# Substitutions in a minibinder against a bacterial DUF86 protein

The target was a bacterial DUF86 domain-containing protein, or possibly one domain of it. Its site lay on helices, where acidic side chains adjoined an exposed hydrophobic patch bordered by charged groups. All structures and outcomes here came from computational prediction, not from laboratory measurement.

Target sequence: MKPNMPLDKDKYLNLTDDEVESIDQFLFRFSKLQDAIGEKLFKTILLYLEEKIENKPFIDILNKLEKLELLNDVVAWKELREDRNNLAHNYDDEPEETSEVINKLYSKKDLLISIYQQIKSYYLAKTKN

Starting minibinder, 94 residues: ESVAERLMRLFVYDPGITLETLRRIREMSREERREFYRELMRRLIEEDPEFRRRFRYFFGFDDFDDFDEYYFNDDVYNNFAERFILRYILRRLQ

Predicted starting complex, target first:
Amino acid sequence: MKPNMPLDKDKYLNLTDDEVESIDQFLFRFSKLQDAIGEKLFKTILLYLEEKIENKPFIDILNKLEKLELLNDVVAWKELREDRNNLAHNYDDEPEETSEVINKLYSKKDLLISIYQQIKSYYLAKTKN
Amino acid sequence: ESVAERLMRLFVYDPGITLETLRRIREMSREERREFYRELMRRLIEEDPEFRRRFRYFFGFDDFDDFDEYYFNDDVYNNFAERFILRYILRRLQ
């Protein structure tokens, strides 16, 4: 069961167990997708294009992707990563702050998906020969 | 026998003292708690068919080894595992 978004403090404190589980499943899948993109997809597409990435800081990988027009906005990616890392904090005692992090990630799901789709579309177009 | 092994046995074989077990978990160090939940996840997936079914649906993994790859990566995944297990156990107490 999905709760009504966005959350505020009162909605957060009154979530049912099923609603909490649904939110946690979304947050887990968001985190898993972002890690797959950042740890695997970004590096794999650059290797496919024969770019040197060994021992480069991750910011250099992002900047190269932006230069190649495979990532539209490095700053937006870094913000997504920061939002995801904020999930590592235990917010049980801070319902308003937790609600804000959850709301932010829900609002950014389409952006995350579009980042994946941009690279996928590029690769599929390149291999159509 | 480590504290974590004793608490594991209580969770799996004697749920009637689960609230005391939760109190003892709160007293563990972070490293002890992480290993406890990792081992508890492994045991529940192996021994409890209902837990295994819920695990597969929630995480989208087939077995413990798939999950274990993520569990050591960072605290975000540790927190997901802990909350998932605690929700399952607390439902059984009701």

The binder met the site through helix 4, helix 6 and loop residues. Its aromatic side chains gathered around target F28, while arginines along helix 6 faced target D18, E21 and D24. Each variant was compared with the parent sequence, meaning the best design up to that point.

## Y57→F/R91→I

Binder Y57 hydrogen-bonded through its backbone to target Q25 and R29, and binder R91 formed salt bridges with target D18 and E21. The variant ranked far lower and had no reliable pose. Phenylalanine keeps the same backbone, so the lost charge was the likelier cause, though neither substitution was tested alone.

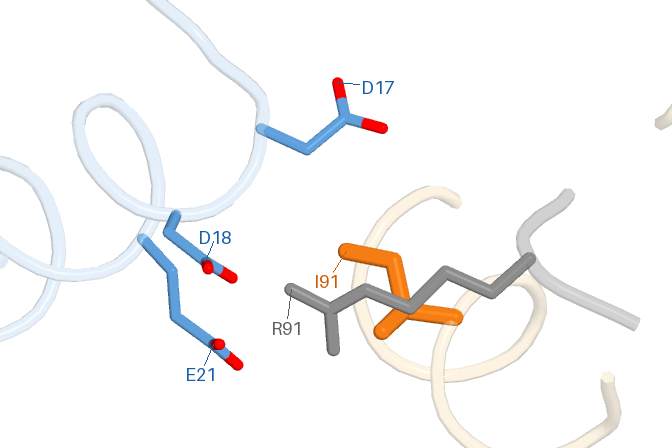
R91→I overlaid on the parent's pose near target D17, D18 and E21, with the old side chain gray, the new one orange and target residues blue. In every panel, a dashed line is a polar contact in that particular model; only those that persist from model to model count as bonds in the text.

## F59→D/F84→M/R87→L

Binder F59 rested on target F28, binder F84 grazed target E21, and binder R87 lay against target E21 and D24, pairing with the latter. These substitutions were expected to reduce affinity sharply, and the model could not place the binder with confidence. Putting a carboxylate beside an aromatic ring and removing a salt bridge could both have hurt.

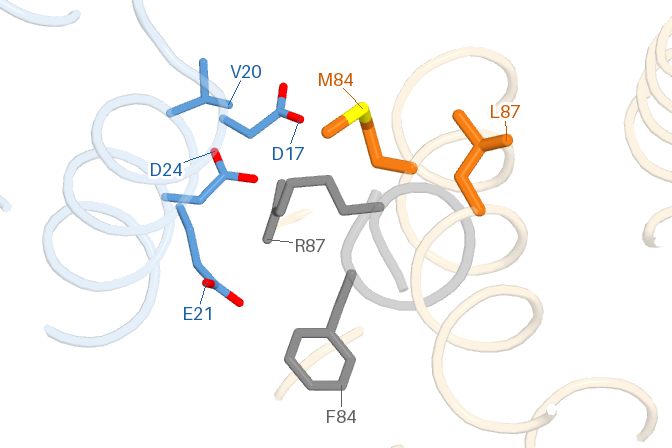
R87→L and F84→M overlaid on the parent's pose, with target D17, V20, E21 and D24.

## F58→W/R91→L

Binder F58 lay across target E21, D24 and Q25, with a backbone hydrogen bond to Q25, while binder R91 paired with target D18 and E21. This combination ranked lower. Tryptophan kept those contacts and reached target F28, but leucine made no lasting contact, and binder Y57 lost its bond to target Q25. The larger ring apparently could not offset these losses.

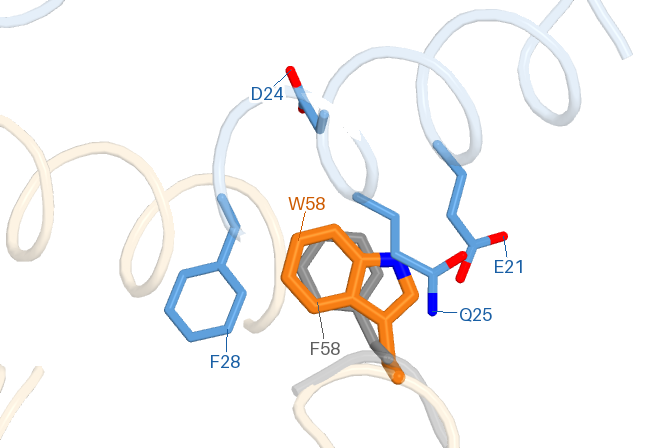
F58→W beside target E21, D24, Q25 and F28.

## F58→Y/F59→I/N79→K

Binder F58 and F59 covered target E21, D24, Q25 and F28, and binder N79 hydrogen-bonded to the backbone of target A88. A large reduction in affinity was predicted. Tyrosine held only target Q25, isoleucine still touched target F28, and lysine lay on target A88 and paired with target D92. Further salt bridges appeared, including binder R54 with target E21, but may not have compensated for the thinner packing at binder position 58.

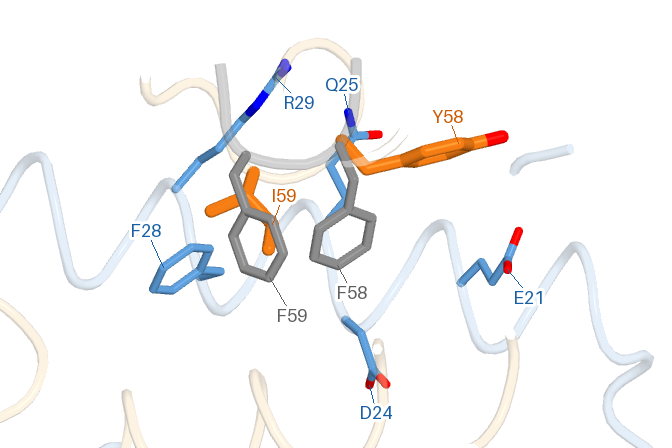
F58→Y and F59→I with target E21, D24, Q25, F28 and R29.

## F59→H/F84→H/R91→E

In the parent, binder F59 contacted target F28, binder F84 only brushed target E21, and binder R91 bridged target D18 and E21. The result ranked far lower, with an uncertain binding mode. Glutamate would be expected to repel the arginine's former partners, although the polar histidines may have contributed.

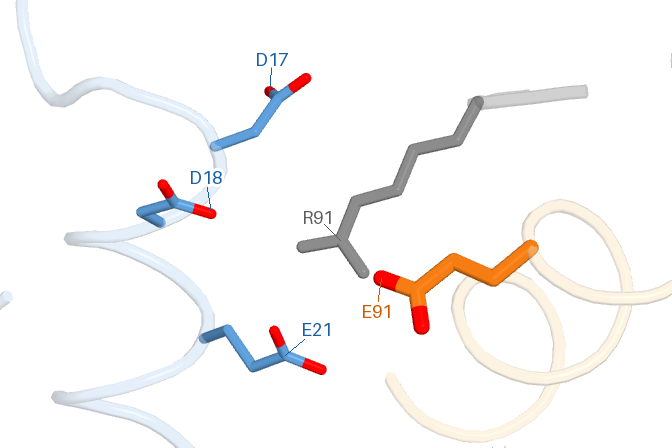
R91→E overlaid on the parent's pose beside target D17, D18 and E21.

## V76→Y/Y77→N/F80→K

Binder V76 touched target R84, L87 and A88, and binder F80 covered target D24, L27 and F28. Binder Y77 lay against target F28, S31 and D35, hydrogen-bonding to D35 and the backbone of S31 and K32.

Predicted affinity was greatly reduced. The new tyrosine additionally reached target L27 and S31, but asparagine kept only target F28, and lysine occupied the phenylalanine's largely nonpolar site. Losing hydrogen bonds while bringing charge into that patch plausibly explained the drop.

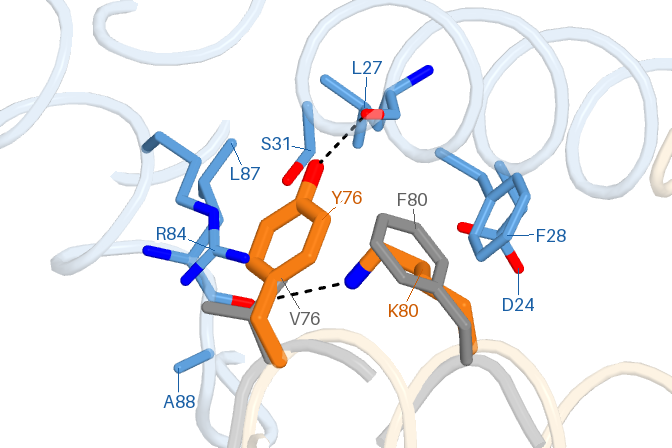
V76→Y and F80→K among target D24, L27, F28, S31, R84, L87 and A88.

## Y57→R/F61→Y

Binder Y57 made backbone bonds to target Q25 and R29, and binder F61 sat against target F28 and K32. The ranking was essentially unchanged, and the parent was retained. Arginine kept the bond to target Q25, and tyrosine traded packing for a hydrogen bond to target K32. Binder R91 lost target D18, while binder Y71 moved onto target F28, perhaps making up for the ring that had left it.

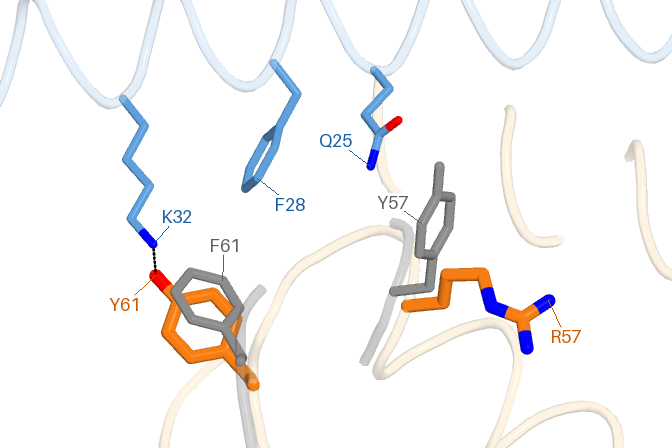
Y57→R and F61→Y near target Q25, F28 and K32.

## F58→Y/V76→F

Binder F58 spanned target E21, D24 and Q25, while binder V76 nestled against target R84, L87 and A88. The pair ranked far below the parent and gave no dependable pose. Both side chains grew, so crowding was possible, but no contacts could confirm it.

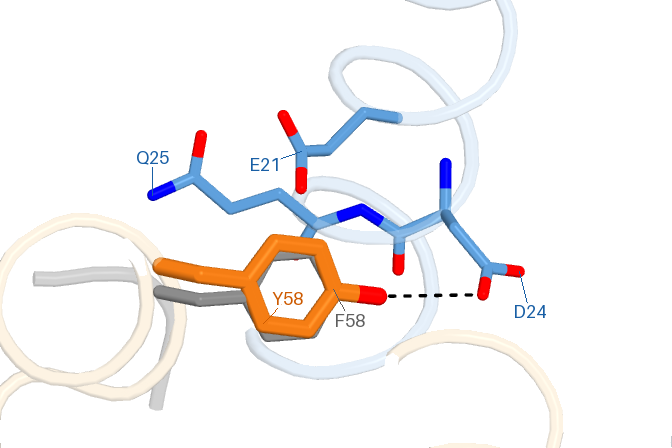
F58→Y with target E21, D24 and Q25.

## F58→Y/Y77→F

This variant added a hydroxyl to binder F58, over target E21, D24 and Q25, and removed one from binder Y77, which hydrogen-bonded to target S31, K32 and D35. It was expected to reduce affinity substantially. Both rings stayed packed, and the new tyrosine bonded to the backbone of target D24, but binder position 77 lost its hydrogen bonds. That suggested packing alone was insufficient there, although F58→Y could have shared the cost.

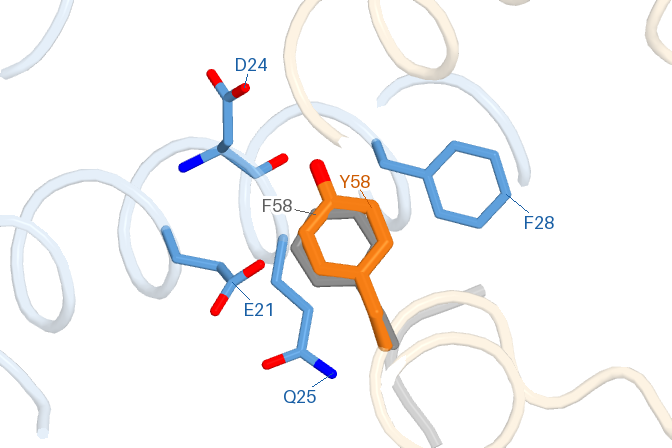
F58→Y against target E21, D24, Q25 and F28.

## F58→Y/D74→N/R91→G

Binder D74 paired with target R84 while sitting near the like-charged target D35. Binder F58 and R91 both met target E21, among other partners. The variant ranked much lower, and its placement was unresolved. Removing salt bridges at opposite ends of the site may have outweighed any relief of repulsion, and glycine can also weaken a helix.

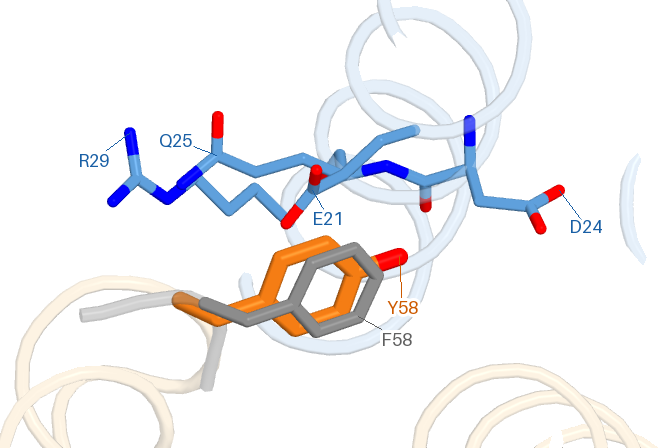
F58→Y near target E21, D24, Q25 and R29.

## F58→K/F59→V/R83→Y

Binder F58 and F59 covered the target from E21 to F28, and binder R83 formed a salt bridge with target D24. The prediction was for greatly reduced affinity, with no convincing complex. Lysine might have suited the nearby acids, but the combination gave up both helix 4 phenylalanines and a charge pair.

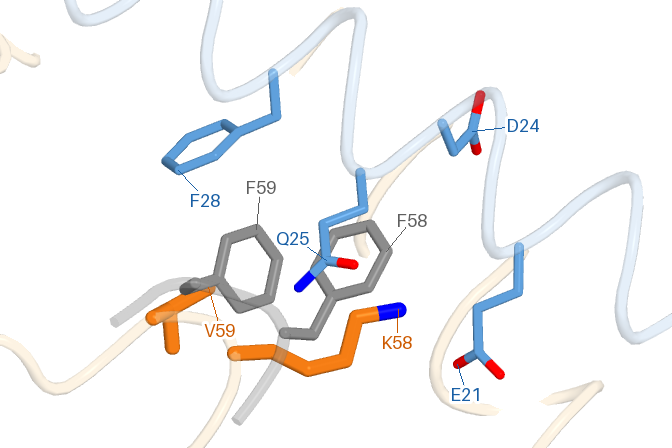
F58→K and F59→V overlaid on the parent's pose, with target E21, D24, Q25 and F28.

## F58→K/F59→L

Here the substitutions were confined to binder F58, over target E21, D24 and Q25, and binder F59, on target F28. Again the design ranked far lower and lacked a trustworthy pose. With binder R83 intact, this pair was enough to cause the decline, suggesting that flat aromatic surface mattered at one or both positions.

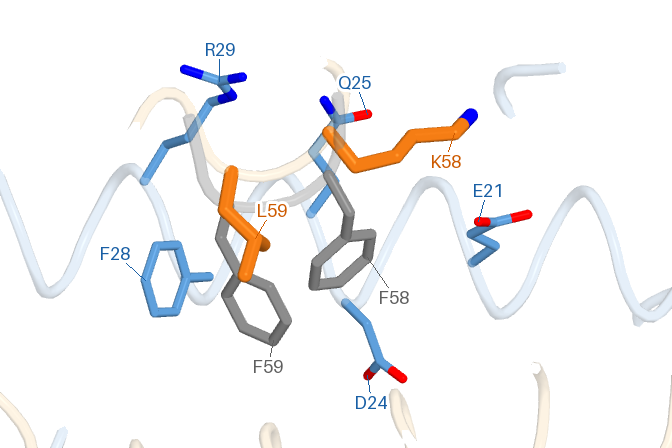
F58→K and F59→L beside target E21, D24, Q25, F28 and R29.

## Y57→R/R83→E/R91→G

Binder Y57 bonded to target Q25 and R29, binder R83 paired with target D24, and binder R91 with target D18 and E21. Expected affinity was steeply reduced, and no pose stood out. Since Y57→R had been tolerated alongside F61→Y, reversing one charge and deleting another opposite the acidic strip seemed the likelier cause.

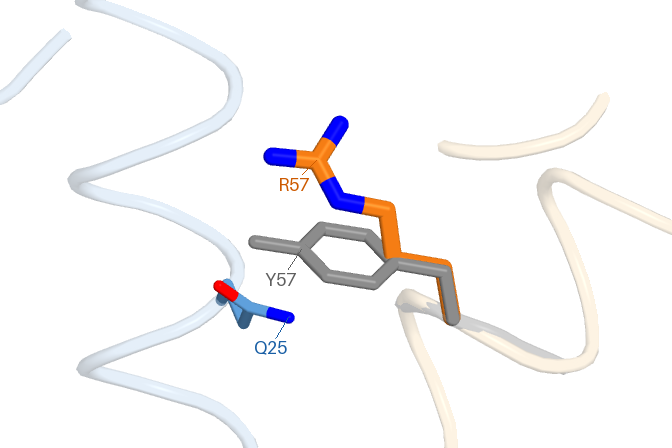
Y57→R next to target Q25.

## F58→Y/F80→M/R91→Y

Binder F58 and F80 both touched target D24, with F80 extending to target L27 and F28, and binder R91 engaged target D18 and E21. Together the substitutions ranked far lower, leaving the pose in doubt. Methionine preserved nonpolar character, so suspicion fell more on the lost arginine and F58→Y.

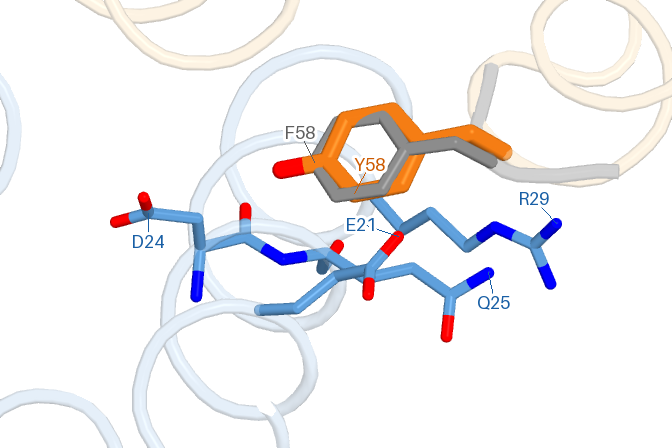
F58→Y with target E21, D24, Q25 and R29.

## F58→E/F59→W/F80→L

These binder phenylalanines lined target E21, D24, Q25, L27 and F28. Replacing them was predicted to reduce affinity markedly. Tryptophan stayed on target F28, and leucine on target L27 and F28. Glutamate, however, touched only the like-charged target E21, and binder Y57 lost its bond to target Q25. Repulsion and lost packing at binder position 58 offered the simplest explanation.

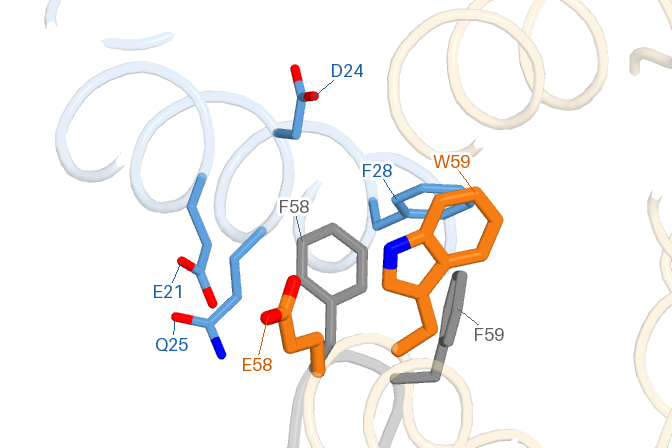
F58→E and F59→W facing target E21, D24, Q25 and F28.

## N79→D/R83→L

Binder N79 hydrogen-bonded to the backbone of target A88, and binder R83 paired with target D24. The variant fell far down the ranking and could not be placed reliably. Both substitutions made the binder more negative near target acids, which probably worked against it.

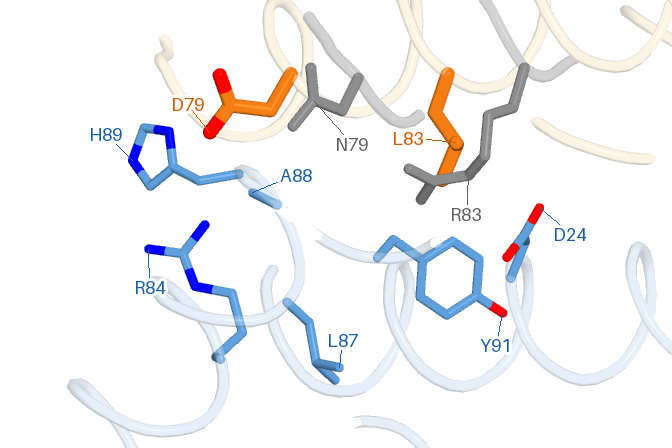
N79→D and R83→L with target D24, R84, L87, A88, H89 and Y91.

## F58→I/F61→W/D74→S

Binder F58 contacted target E21, D24 and Q25, binder F61 touched target F28 and K32, and binder D74 paired with target R84. A much lower ranking followed, without a credible pose. Altered packing and the missing salt bridge were both possible causes.

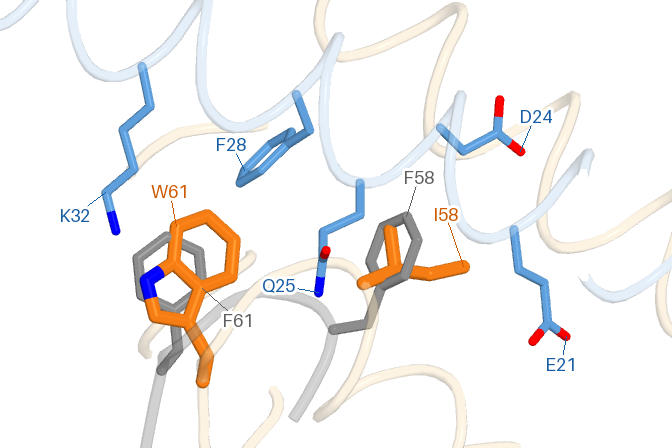
F58→I and F61→W near target E21, D24, Q25, F28 and K32.

## P15→D/V76→L/F80→L

Binder P15, in helix 1, had no persistent target contact. Binder V76 touched target R84, L87 and A88, and binder F80 covered target D24, L27 and F28. This variant was expected to enhance affinity and became the parent sequence.

The aspartate stayed clear of the target. Binder L76 kept target R84 and A88, and binder L80 kept all the phenylalanine's partners. Binder R83 gained a salt bridge with target D92, plus packing and a hydrogen bond with target Y91, while binder N79 lost its bond and binder R87 its packing on target D24. The leucines may have let helix 6 settle differently, but no substitution could be credited alone, and F80→L had also appeared in a much lower-ranked variant.

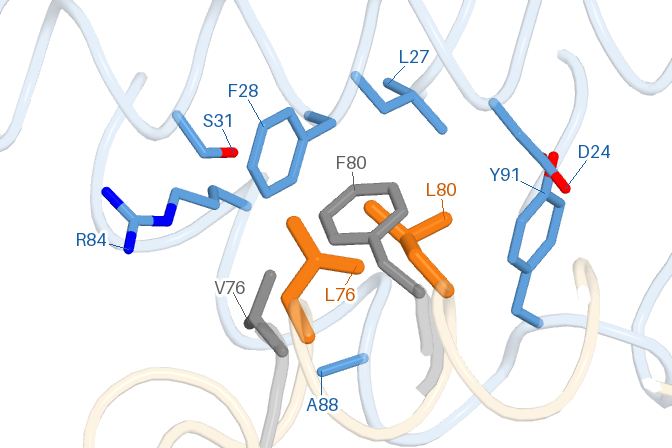
F80→L and V76→L among target D24, L27, F28, S31, R84, A88 and Y91.

## I25→V/D62→E

Neither binder I25, in helix 2, nor binder D62, in a loop, made steady contact with the target. The variant ranked higher than the new parent and was carried forward. The replacements also stayed off the target, so their contacts did not explain the gain.

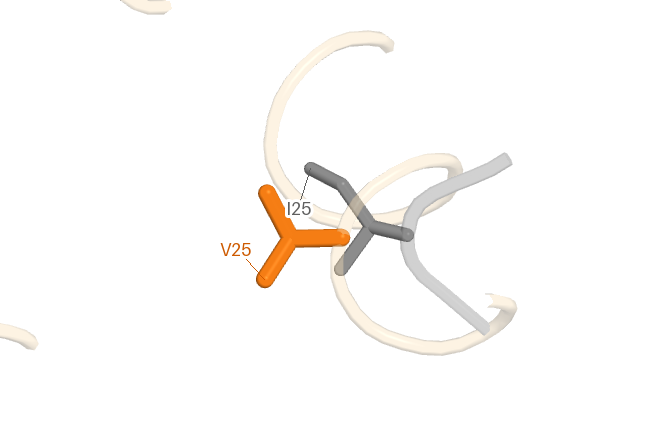
I25→V, with no target residue close enough to be drawn.

## The resulting design

That variant was the best overall, ranking above the start with a confidently predicted interface. It carried P15→D/I25→V/D62→E/V76→L/F80→L. In its model, binder F67 and Y71 also lay against target F28, and binder D75 touched target H89.

Final sequence: ESVAERLMRLFVYDDGITLETLRRVREMSREERREFYRELMRRLIEEDPEFRRRFRYFFGFEDFDDFDEYYFNDDLYNNLAERFILRYILRRLQ

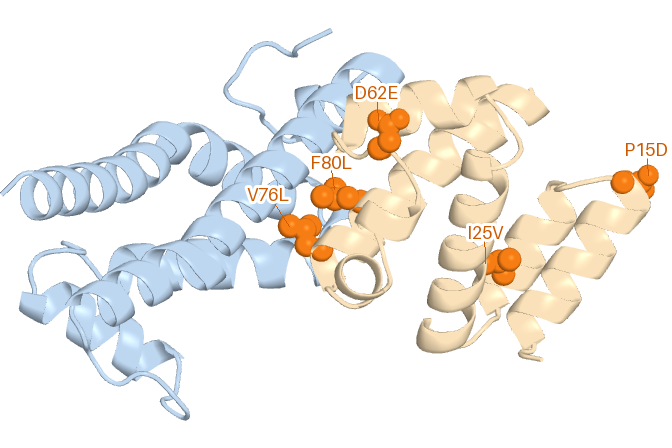
The final complex, with the target pale blue, the binder pale orange and side chains differing from the start as orange spheres.

## What the predictions favored

The predictions favored nonpolar cover around target F28, with phenylalanine at binder positions 58 and 59 and tyrosine at 77, where it also hydrogen-bonded to target S31, K32 and D35. Leucines suited binder positions 76 and 80 in the best design, while 57 and 61 tolerated a joint change.

Charge was best kept complementary, with arginines at binder positions 83 and 87 facing target D24 and its neighbors, and aspartate at 74 facing target R84. Every variant replacing binder R91 also ranked lower, although it made no steady contact in the final model.

The changes to avoid were acids opposite the acidic strip, charge in the hydrophobic patch, and replacement of binder F58 or F59, even conservatively. Because substitutions always came in groups, these preferences remained inferences about individual positions.